# Side-chain requirements of a minibinder against ribosomal protein uL24

The target is uL24, a protein of the large ribosomal subunit, from the Parcubacteria group. Its site spans several strands, the adjoining loops and a short helical stretch, and mixes hydrophobic side chains with glutamines and basic residues.

Target sequence: MKLKTGDHIRVLTGKDRGKEGNIIQVFPRLNRVVVEGINIQKRHLRGQGKHKGQIVEFPAPLHLSNVALVGSLGAGRVGFKHLGGEANRKGKKVRVLRTAGKMEDVA

Starting sequence of the 90-residue binder: DEEEELEELVIPPPYPGGERPGYRFRIPKGSPFIAKQIAEWMYEMAEKELKEIEKSPKSKSPEGKEMKKELKKIMKEIKKLIKEFEKEIQ

Backbone model:
Amino acid sequence: MKLKTGDHIRVLTGKDRGKEGNIIQVFPRLNRVVVEGINIQKRHLRGQGKHKGQIVEFPAPLHLSNVALVGSLGAGRVGFKHLGGEANRKGKKVRVLRTAGKMEDVA
Amino acid sequence: DEEEELEELVIPPPYPGGERPGYRFRIPKGSPFIAKQIAEWMYEMAEKELKEIEKSPKSKSPEGKEMKKELKKIMKEIKKLIKEFEKEIQ
């Protein structure tokens, strides 16, 4: 999955378009992420006895196609590059962020 | 004798493949009526997600079937919590 918990993202579409936040949970099989403060669902709960009613919230998952990773140069497109490696030895893949034709490494 | 007014309720995420332990809600201490309503809401969300998977083109694929099975297991866990809270309310 291209995005990880802790990544900073910008919402590209829908009611939260333009908002930014950090990924707090991922759902790899759904290609969805939960972003703090984004796609908030609310429910009014009834009180009983000494407990008053209240509003509860949770951030619902967003599909990866609706978000973009934000780096030091702004929002961009995630890719991968190989580090190290020799003949007969695999290097490792690390993420890169492509923003306006420039690239930066990301964790 | 605790000084805290709130406690944390954790409910399995109503989506297949999510990381556990789940969504966290801060609720008044000793409030099974509130906890039950939250669990019921999460059950509703899981039902909605199940319906979305059923509509999807891959509903009958091995991946789709596995996601539905996992989600039904989550719904069963949440229903168990609802029943536990119902007993506490009595």
């Amino acid at each position: 999955m291209k995005l990880k918990t802790g990544d900073h993202i910008r919402v590209l579409t829908g009611k939260d378009r333009g908002k930014e936040g950090n990924i707090i949970q991922v759902f790899p099989r759904l290609n969805r992420v939960v972003v703090e403060g984004i796609n908030i669902q609310k429910r009014h709960l009834r009180g009983q006895g000494k407990h008053k009613g209240q509003i509860v919230e949770f951030p619902a998952p967003l599909h990866l196609s609706n978000v973009a990773l934000v780096g030091s140069l702004g929002a961009g497109r995630v890719g991968f590059k190989h580090l190290g490696g020799e003949a007969n030895r695999k290097g490792k893949k690390v993420r890169v962020l492509r923003t306006a034709g420039k690239m930066e490494d990301v964790a | 004798d605790e000084e805290e007014e709130l406690e944390e309720l954790v409910i399995p995420p109503p989506y297949p493949g999510g990381e556990r332990p789940g969504y966290r809600f801060r609720i008044p201490k000793g409030s099974p009526f509130i906890a039950k309503q939250i669990a019921e809401w999460m059950y509703e969300m899981a039902e909605k997600e199940l319906k979305e998977i059923e509509k999807s083109p891959k509903s009958k694929s091995p991946e789709g079937k596995e996601m539905k099975k996992e989600l039904k297991k989550i719904m069963k866990e949440i229903k168990k919590l609802i029943k536990e809270f119902e007993k506490e309310i009595q």

All structures and effects described here are computed, not measured, and may not reflect real binding. Each mutant is made from the best design so far and compared with it, and mutations always lie in the binder.

## 1. Ile89 to Val

Ile89, in the second helix, only grazes target Gln48. Changing it to Val does not appreciably alter predicted affinity. Valine keeps the same marginal contact, which suggests that the missing carbon matters little. The starting design is retained.

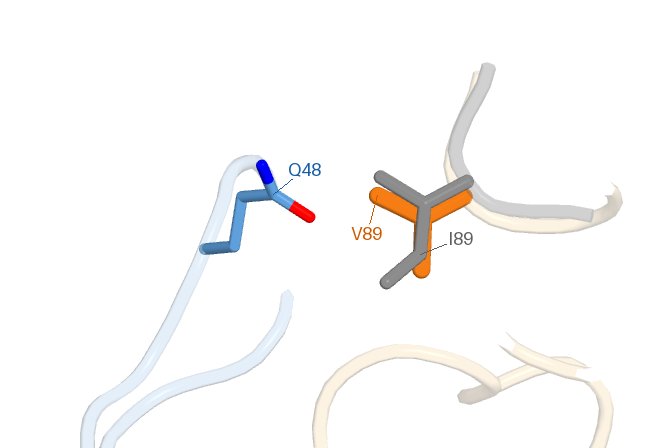
Ile89 to Val beside target Gln48, with the old side chain gray, the new one orange and the target blue. Throughout, dashed lines are the polar contacts of just the one model drawn; the description keeps to bonds found in a majority of the models.

## 2. Tyr15 to Ala and Trp41 to Phe

Loop residue Tyr15 rests against target Phe27 and Pro61, while Trp41, in the first helix, covers target Gln41, Lys42, Arg43, Val56 and Phe58. Replacing them with Ala and Phe impairs predicted binding. Ala15 retains only target Phe27, and Phe41 only Arg43 and Phe58. Reduced packing is the likely cause, though the two contributions cannot be separated here.

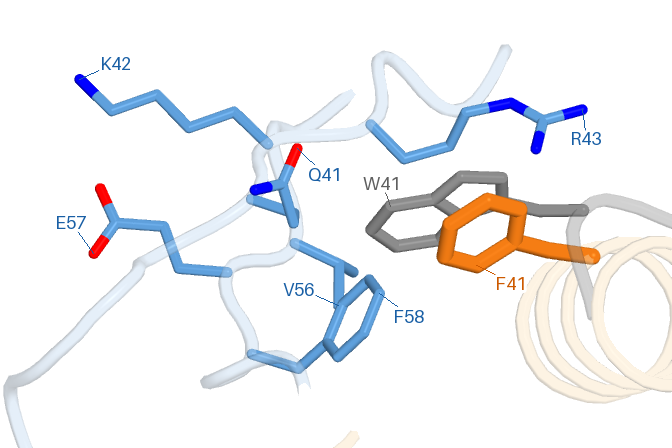
Trp41 to Phe among target Gln41, Lys42, Arg43, Val56 and Phe58.

## 3. Gly30 to His and Met42 to Ile

The backbone of loop residue Gly30 hydrogen-bonds to target His51, and Met42, in the first helix, touches target Phe58. In the prediction, the mutant with His and Ile looks like a large step backward. Neither new residue holds a stable target contact. The loop may need glycine's flexibility, or branched isoleucine may lack methionine's reach.

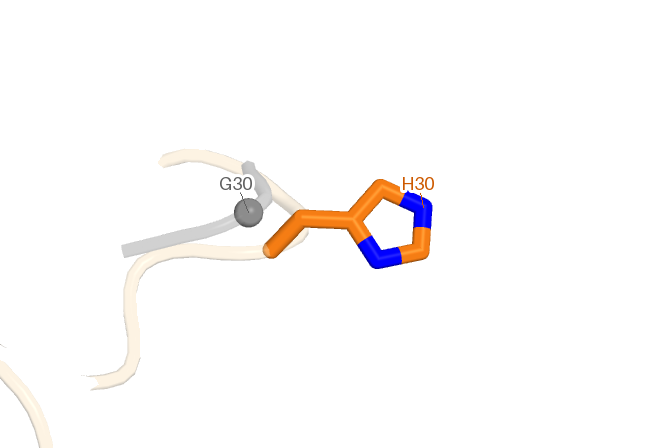
Gly30 to His, with the earlier binder superimposed on the mutant's pose.

## 4. Ser31 to Asp and Trp41 to Phe

Ser31 lies in a loop against target His51, and Trp41 spans the target's strands. The change to Asp and Phe decreases computed affinity. Phe41 keeps tryptophan's partners here, but Asp31 scarcely reaches target His51, and binder Pro28 and Gly30 lose it. Both a loosened loop and the smaller ring may contribute.

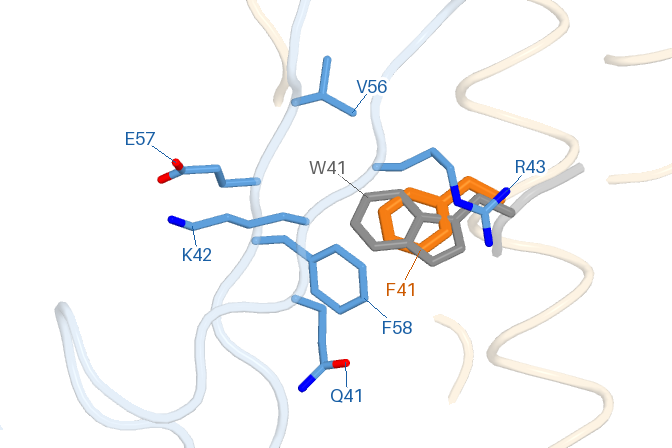
Trp41 to Phe with target Gln41 through Arg43 and Val56 through Phe58.

## 5. Tyr15 to Thr

Tyr15, the partner of target Phe27 and Pro61, now changes alone. Threonine severely impairs modelled binding. It touches target Phe27 but not Pro61, suggesting that a ring is needed to bridge them. Size is probably not the whole explanation, since the mutant containing the still smaller Ala15 suffers less.

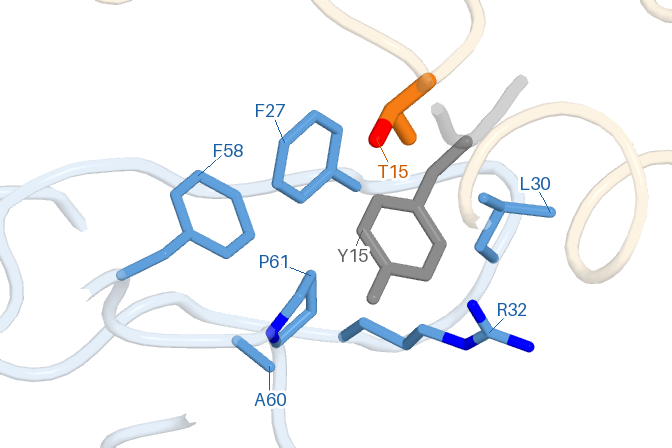
Tyr15 to Thr near target Phe27, Leu30 and Pro61.

## 6. Met45 to Tyr

Met45, in the first helix, lies against target Phe58. The Tyr mutant looks like an improvement in predicted binding and becomes the best design so far. Tyr45 keeps that contact and adds both packing and a hydrogen bond with target Gln41, while binder Ile34 and Trp41 gain target Gln54 and Glu57, respectively. A broad, rigid ring plausibly covers this surface better than a flexible chain.

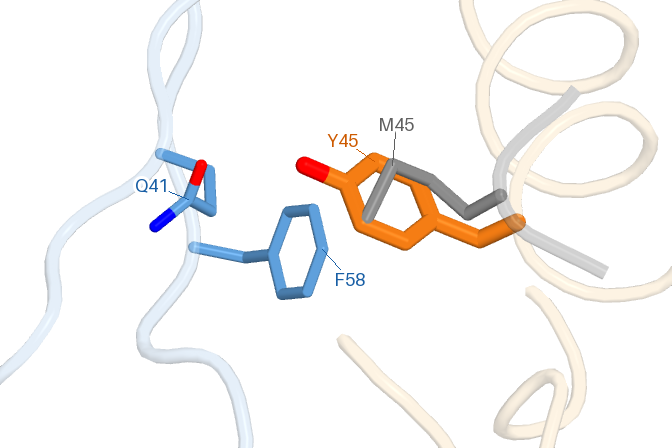
Met45 to Tyr beside target Gln41 and Phe58.

## 7. Glu44 to Gln

Glu44, in the first helix, forms a salt bridge with target Arg43. The change to Gln leaves expected affinity about the same and is not kept. A hydrogen bond replaces the salt bridge, so a neutral polar partner appears sufficient for this arginine.

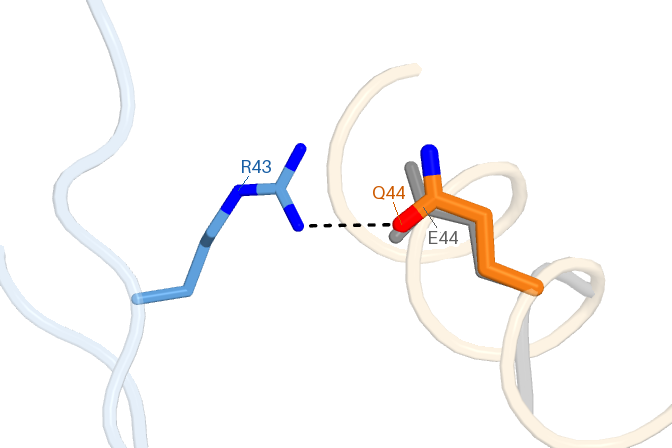
Glu44 to Gln beside target Arg43.

## 8. Tyr45 to Phe

Tyr45 contacts target Gln41 and Phe58 and hydrogen-bonds to the former. Removing its hydroxyl by mutation to Phe hardly moves predicted binding. Phe45 retains both packing contacts without the hydrogen bond, implying that the ring accounts for most of the advantage over methionine. Tyr45 stays in the design.

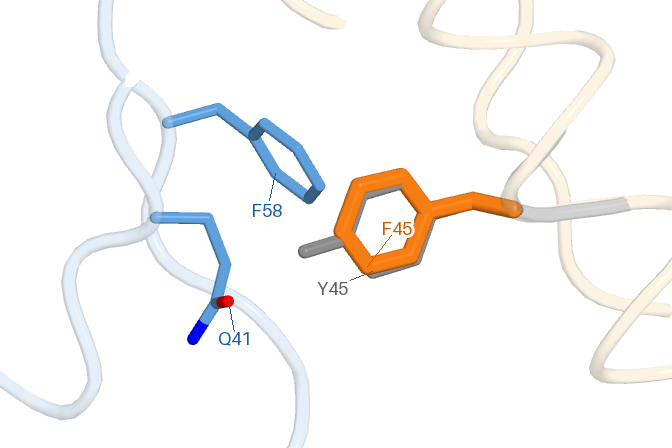
Tyr45 to Phe beside target Gln41 and Phe58.

## 9. Trp41 to Phe

Trp41 now covers target Gln41 through Arg43 and Val56 through Phe58. The single Phe mutant looks like a step backward in the model. It loses target Gln41, Lys42 and Glu57, and binder Gly30 loses its hydrogen bond to target His51. All three mutants containing Phe41 fare worse, consistent with a preference for tryptophan's larger surface.

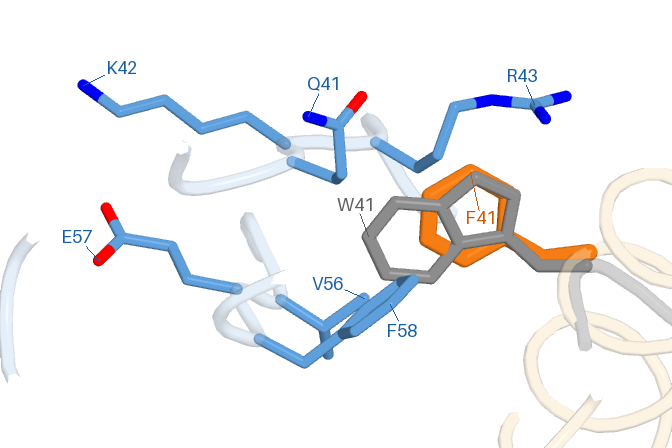
Trp41 to Phe near target Gln41, Lys42, Arg43, Val56, Glu57 and Phe58.

## 10. Pro13 to Ile and Tyr23 to Phe

Loop residue Pro13 touches target Phe27, and Tyr23, in the second strand, touches target Phe58. The change to Ile and Phe increases predicted affinity, and both mutations are carried forward. Each residue keeps its partner. Binder Glu19 gains target Gln25, binder Met67 gains target Leu30, and binder Ile34 exchanges target Gln54 for Leu45. More hydrophobic side chains may suit the two target rings, but neither mutation can be credited alone.

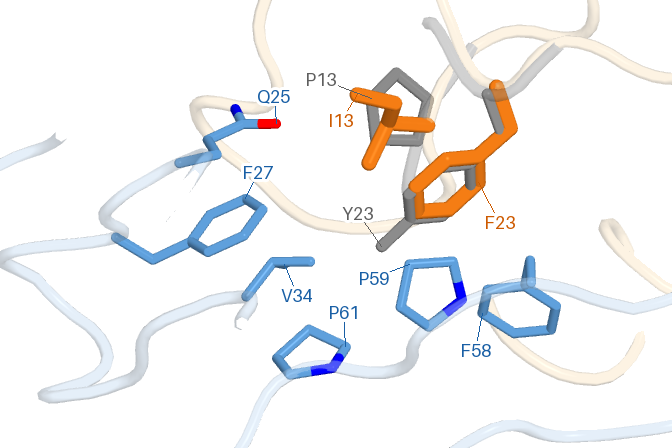
Pro13 to Ile and Tyr23 to Phe near target Gln25, Phe27, Phe58 and Pro61.

## 11. Gly30 to Leu and Phe33 to Asn

Gly30 now only brushes target His51, while Phe33, in the first helix, lies along target Arg46, Gly47 and Gln48. Introducing Leu and Asn greatly impairs computed binding. The binder cannot be placed reliably, so contacts offer no explanation. Both mutants lacking Gly30 fare badly, hinting at a backbone requirement, although each carries a second mutation.

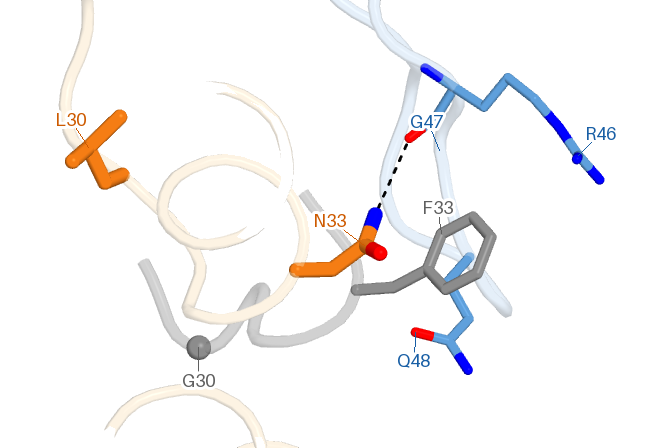
Gly30 to Leu and Phe33 to Asn with target Arg46, Gly47 and Gln48.

## 12. Arg20 to Leu

Arg20 sits in a loop and has no persistent target partner. The Leu mutant looks neutral in the prediction and is not adopted. Leu20 reaches target Gln25 as binder Glu19 loses it, so one contact seems simply to replace another.

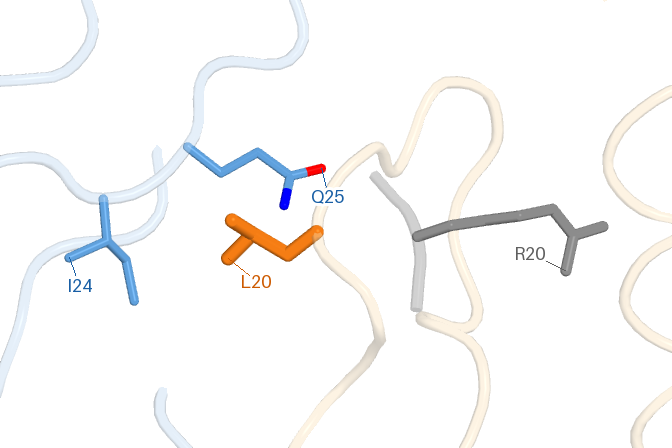
Arg20 to Leu near target Ile24 and Gln25.

## 13. Phe23 to Tyr and Phe33 to Glu

Phe23 contacts target Phe58, and Phe33 contacts target Arg46 through Gln48. The change to Tyr and Glu leaves modelled affinity essentially unaltered, and neither is kept. Tyr23 retains its partner, while Glu33 forms a salt bridge with target Arg46 and touches Gln48. This charge pairing may offset packing lost at binder Ile13, Phe25 and Ile34.

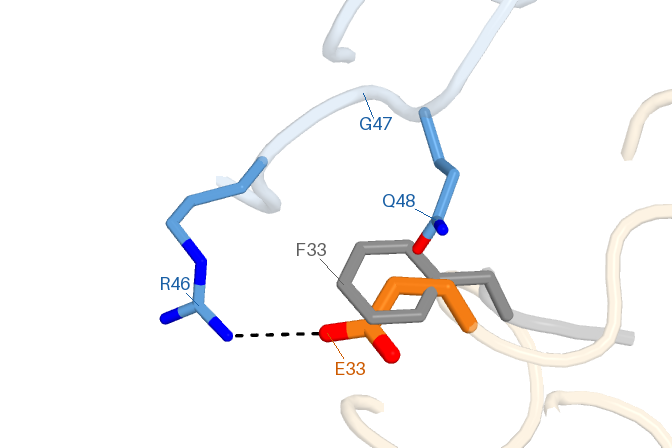
Phe33 to Glu beside target Arg46, Gly47 and Gln48.

## 14. Tyr15 to Phe

Tyr15 now nestles against target Phe27, Leu30 and Pro61. Mutation to Phe impairs predicted binding. All three contacts persist, so they do not explain the decline. The hydroxyl appears to matter here, unlike at binder position 45, although no target hydrogen bond is evident.

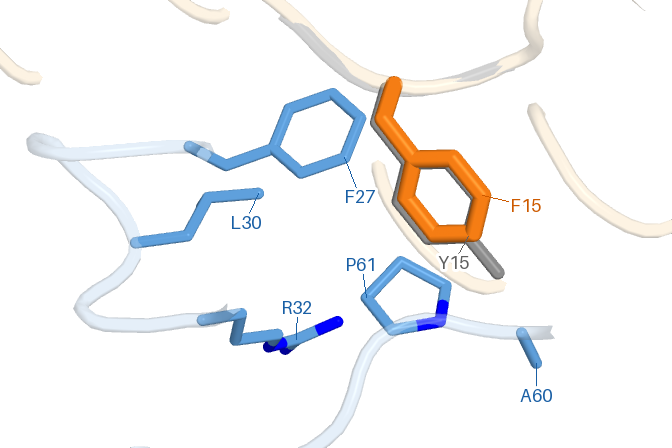
Tyr15 to Phe among target Phe27, Leu30, Arg32, Ala60 and Pro61.

## 15. Pro28 to Asn and Glu66 to Trp

Pro28, in the second strand, leans on target His51, and Glu66, in the second helix, skims target Arg29. The mutant with Asn and Trp looks like a setback for computed binding. Asn28 shifts to target Gln54, making a backbone hydrogen bond, and Trp66 lies against target Arg29. However, binder Ser31, Gln37 and Trp41 each lose a contact, which may outweigh these additions.

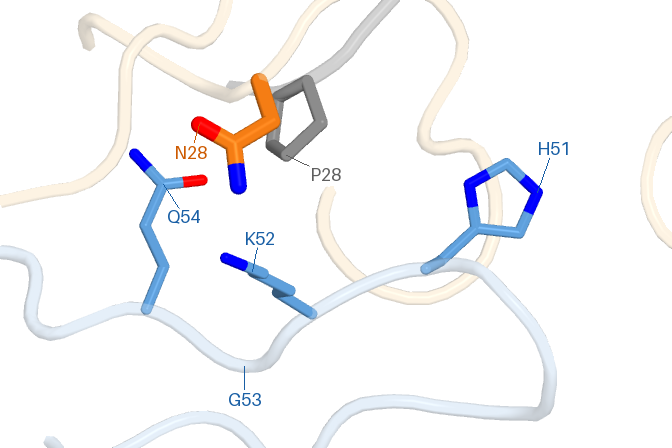
Pro28 to Asn beside target His51 through Gln54.

## 16. Gln37 to Tyr and Ile38 to Arg

In the first helix, Gln37 touches target Leu45 and Arg46 and hydrogen-bonds to the latter's backbone, while Ile38 meets target Leu45 and Val56. The change to Tyr and Arg sharply decreases predicted affinity. No dependable arrangement of the complex emerges. Losing the hydrogen bond and placing a charge against hydrophobic residues are both plausible but unconfirmed causes.

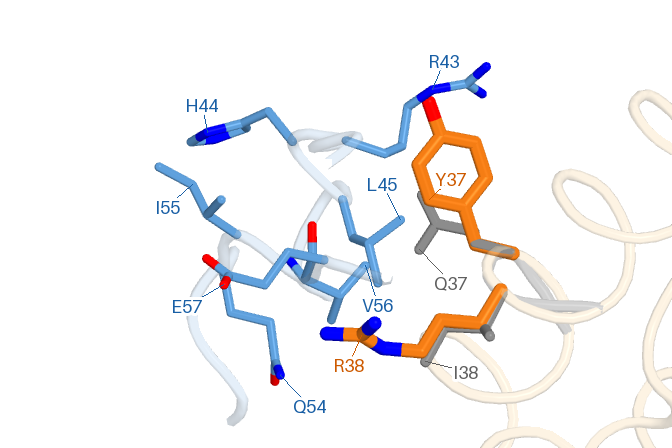
Gln37 to Tyr and Ile38 to Arg, superimposed on the earlier pose, near target Leu45 and Val56.

## 17. Gly17 to Ser and Phe33 to Arg

Loop residue Gly17 lightly touches target Gln25, Phe27 and Arg29, and Phe33 covers target Arg46 through Gln48. Substituting Ser and Arg strongly impairs expected binding. The pose is too uncertain to interpret. Arg33 might repel target Arg46, which would fit the tolerance of Glu33, or serine might strain the glycine's loop.

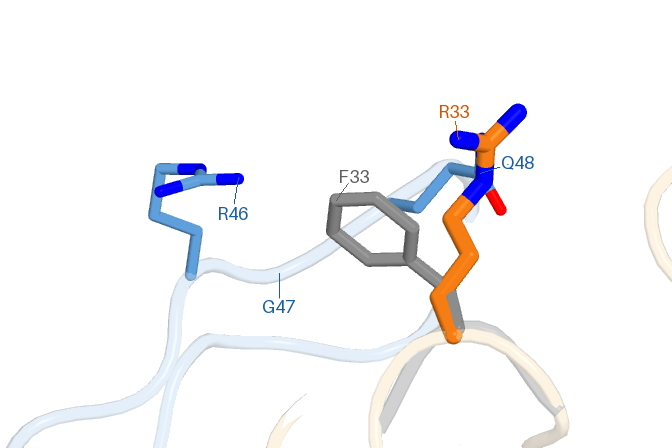
Phe33 to Arg, superimposed on the earlier pose, beside target Arg46, Gly47 and Gln48.

## 18. Pro16 to Leu

Loop residue Pro16 rests on target Leu30. In the model, the Leu mutant looks like a major step backward. Leu16 contacts target Arg29 instead. Binder Phe23 and Tyr45 gain partners, but binder Tyr15 loses target Pro61, Glu19 loses target Gln25, and Tyr45 loses its hydrogen bond. Proline's rigidity probably holds the loop in register with the site.

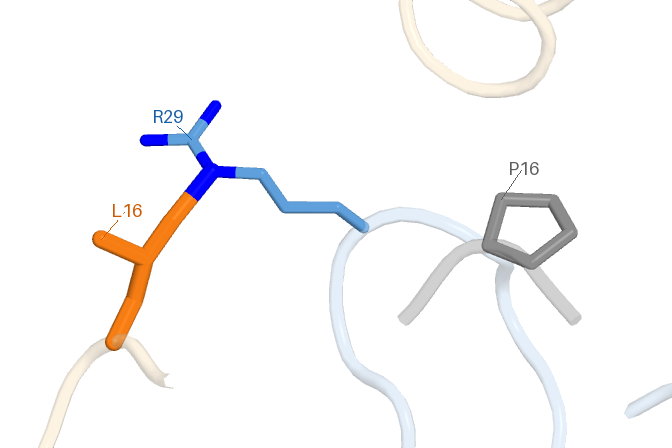
Pro16 to Leu near target Arg29, with the earlier binder superimposed on the mutant's pose.

## The resulting design and the target's preferences

The best design overall is mutant 10, which combines Pro13 to Ile, Tyr23 to Phe and Met45 to Tyr. Its interface is confidently modelled, and it is predicted to bind better than the starting design.

Final sequence: DEEEELEELVIPIPYPGGERPGFRFRIPKGSPFIAKQIAEWMYEYAEKELKEIEKSPKSKSPEGKEMKKELKKIMKEIKKLIKEFEKEIQ

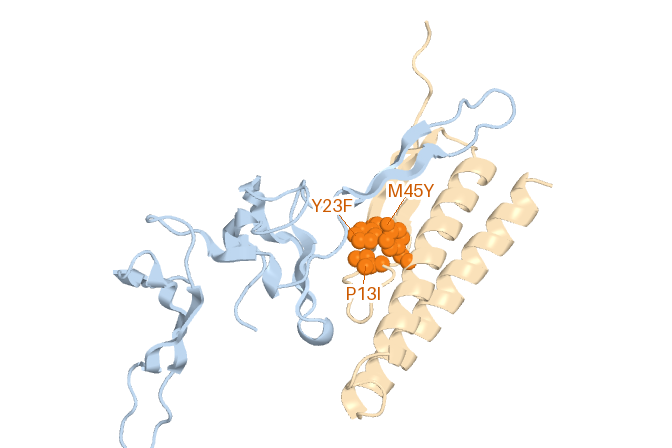
The final complex, with the target pale blue, the binder pale orange and the mutated side chains as orange spheres.

The predictions favor an aromatic cluster around target Gln41 and Phe58, with tryptophan at binder position 41 and tyrosine or phenylalanine at 45. At target Phe27, Leu30 and Pro61, they favor a binder loop carrying Tyr15 and Pro16. The binder's hydrophobic Ile13 and Phe23 are favored as a pair. There is more latitude at binder positions 20 and 89, at 44, where Glu or Gln serves target Arg43, and apparently at 33, where Glu can pair with target Arg46.

The predictions argue against shrinking binder Trp41 or replacing Tyr15 or Pro16. More tentatively, since the evidence comes from double mutants, they favor keeping the binder's loop glycines 17 and 30, its contacts with target His51, its hydrogen-bonding Gln37 and its hydrophobic Ile38 and Met42, and avoiding positive charge opposite target Arg46 or against target Leu45 and Val56.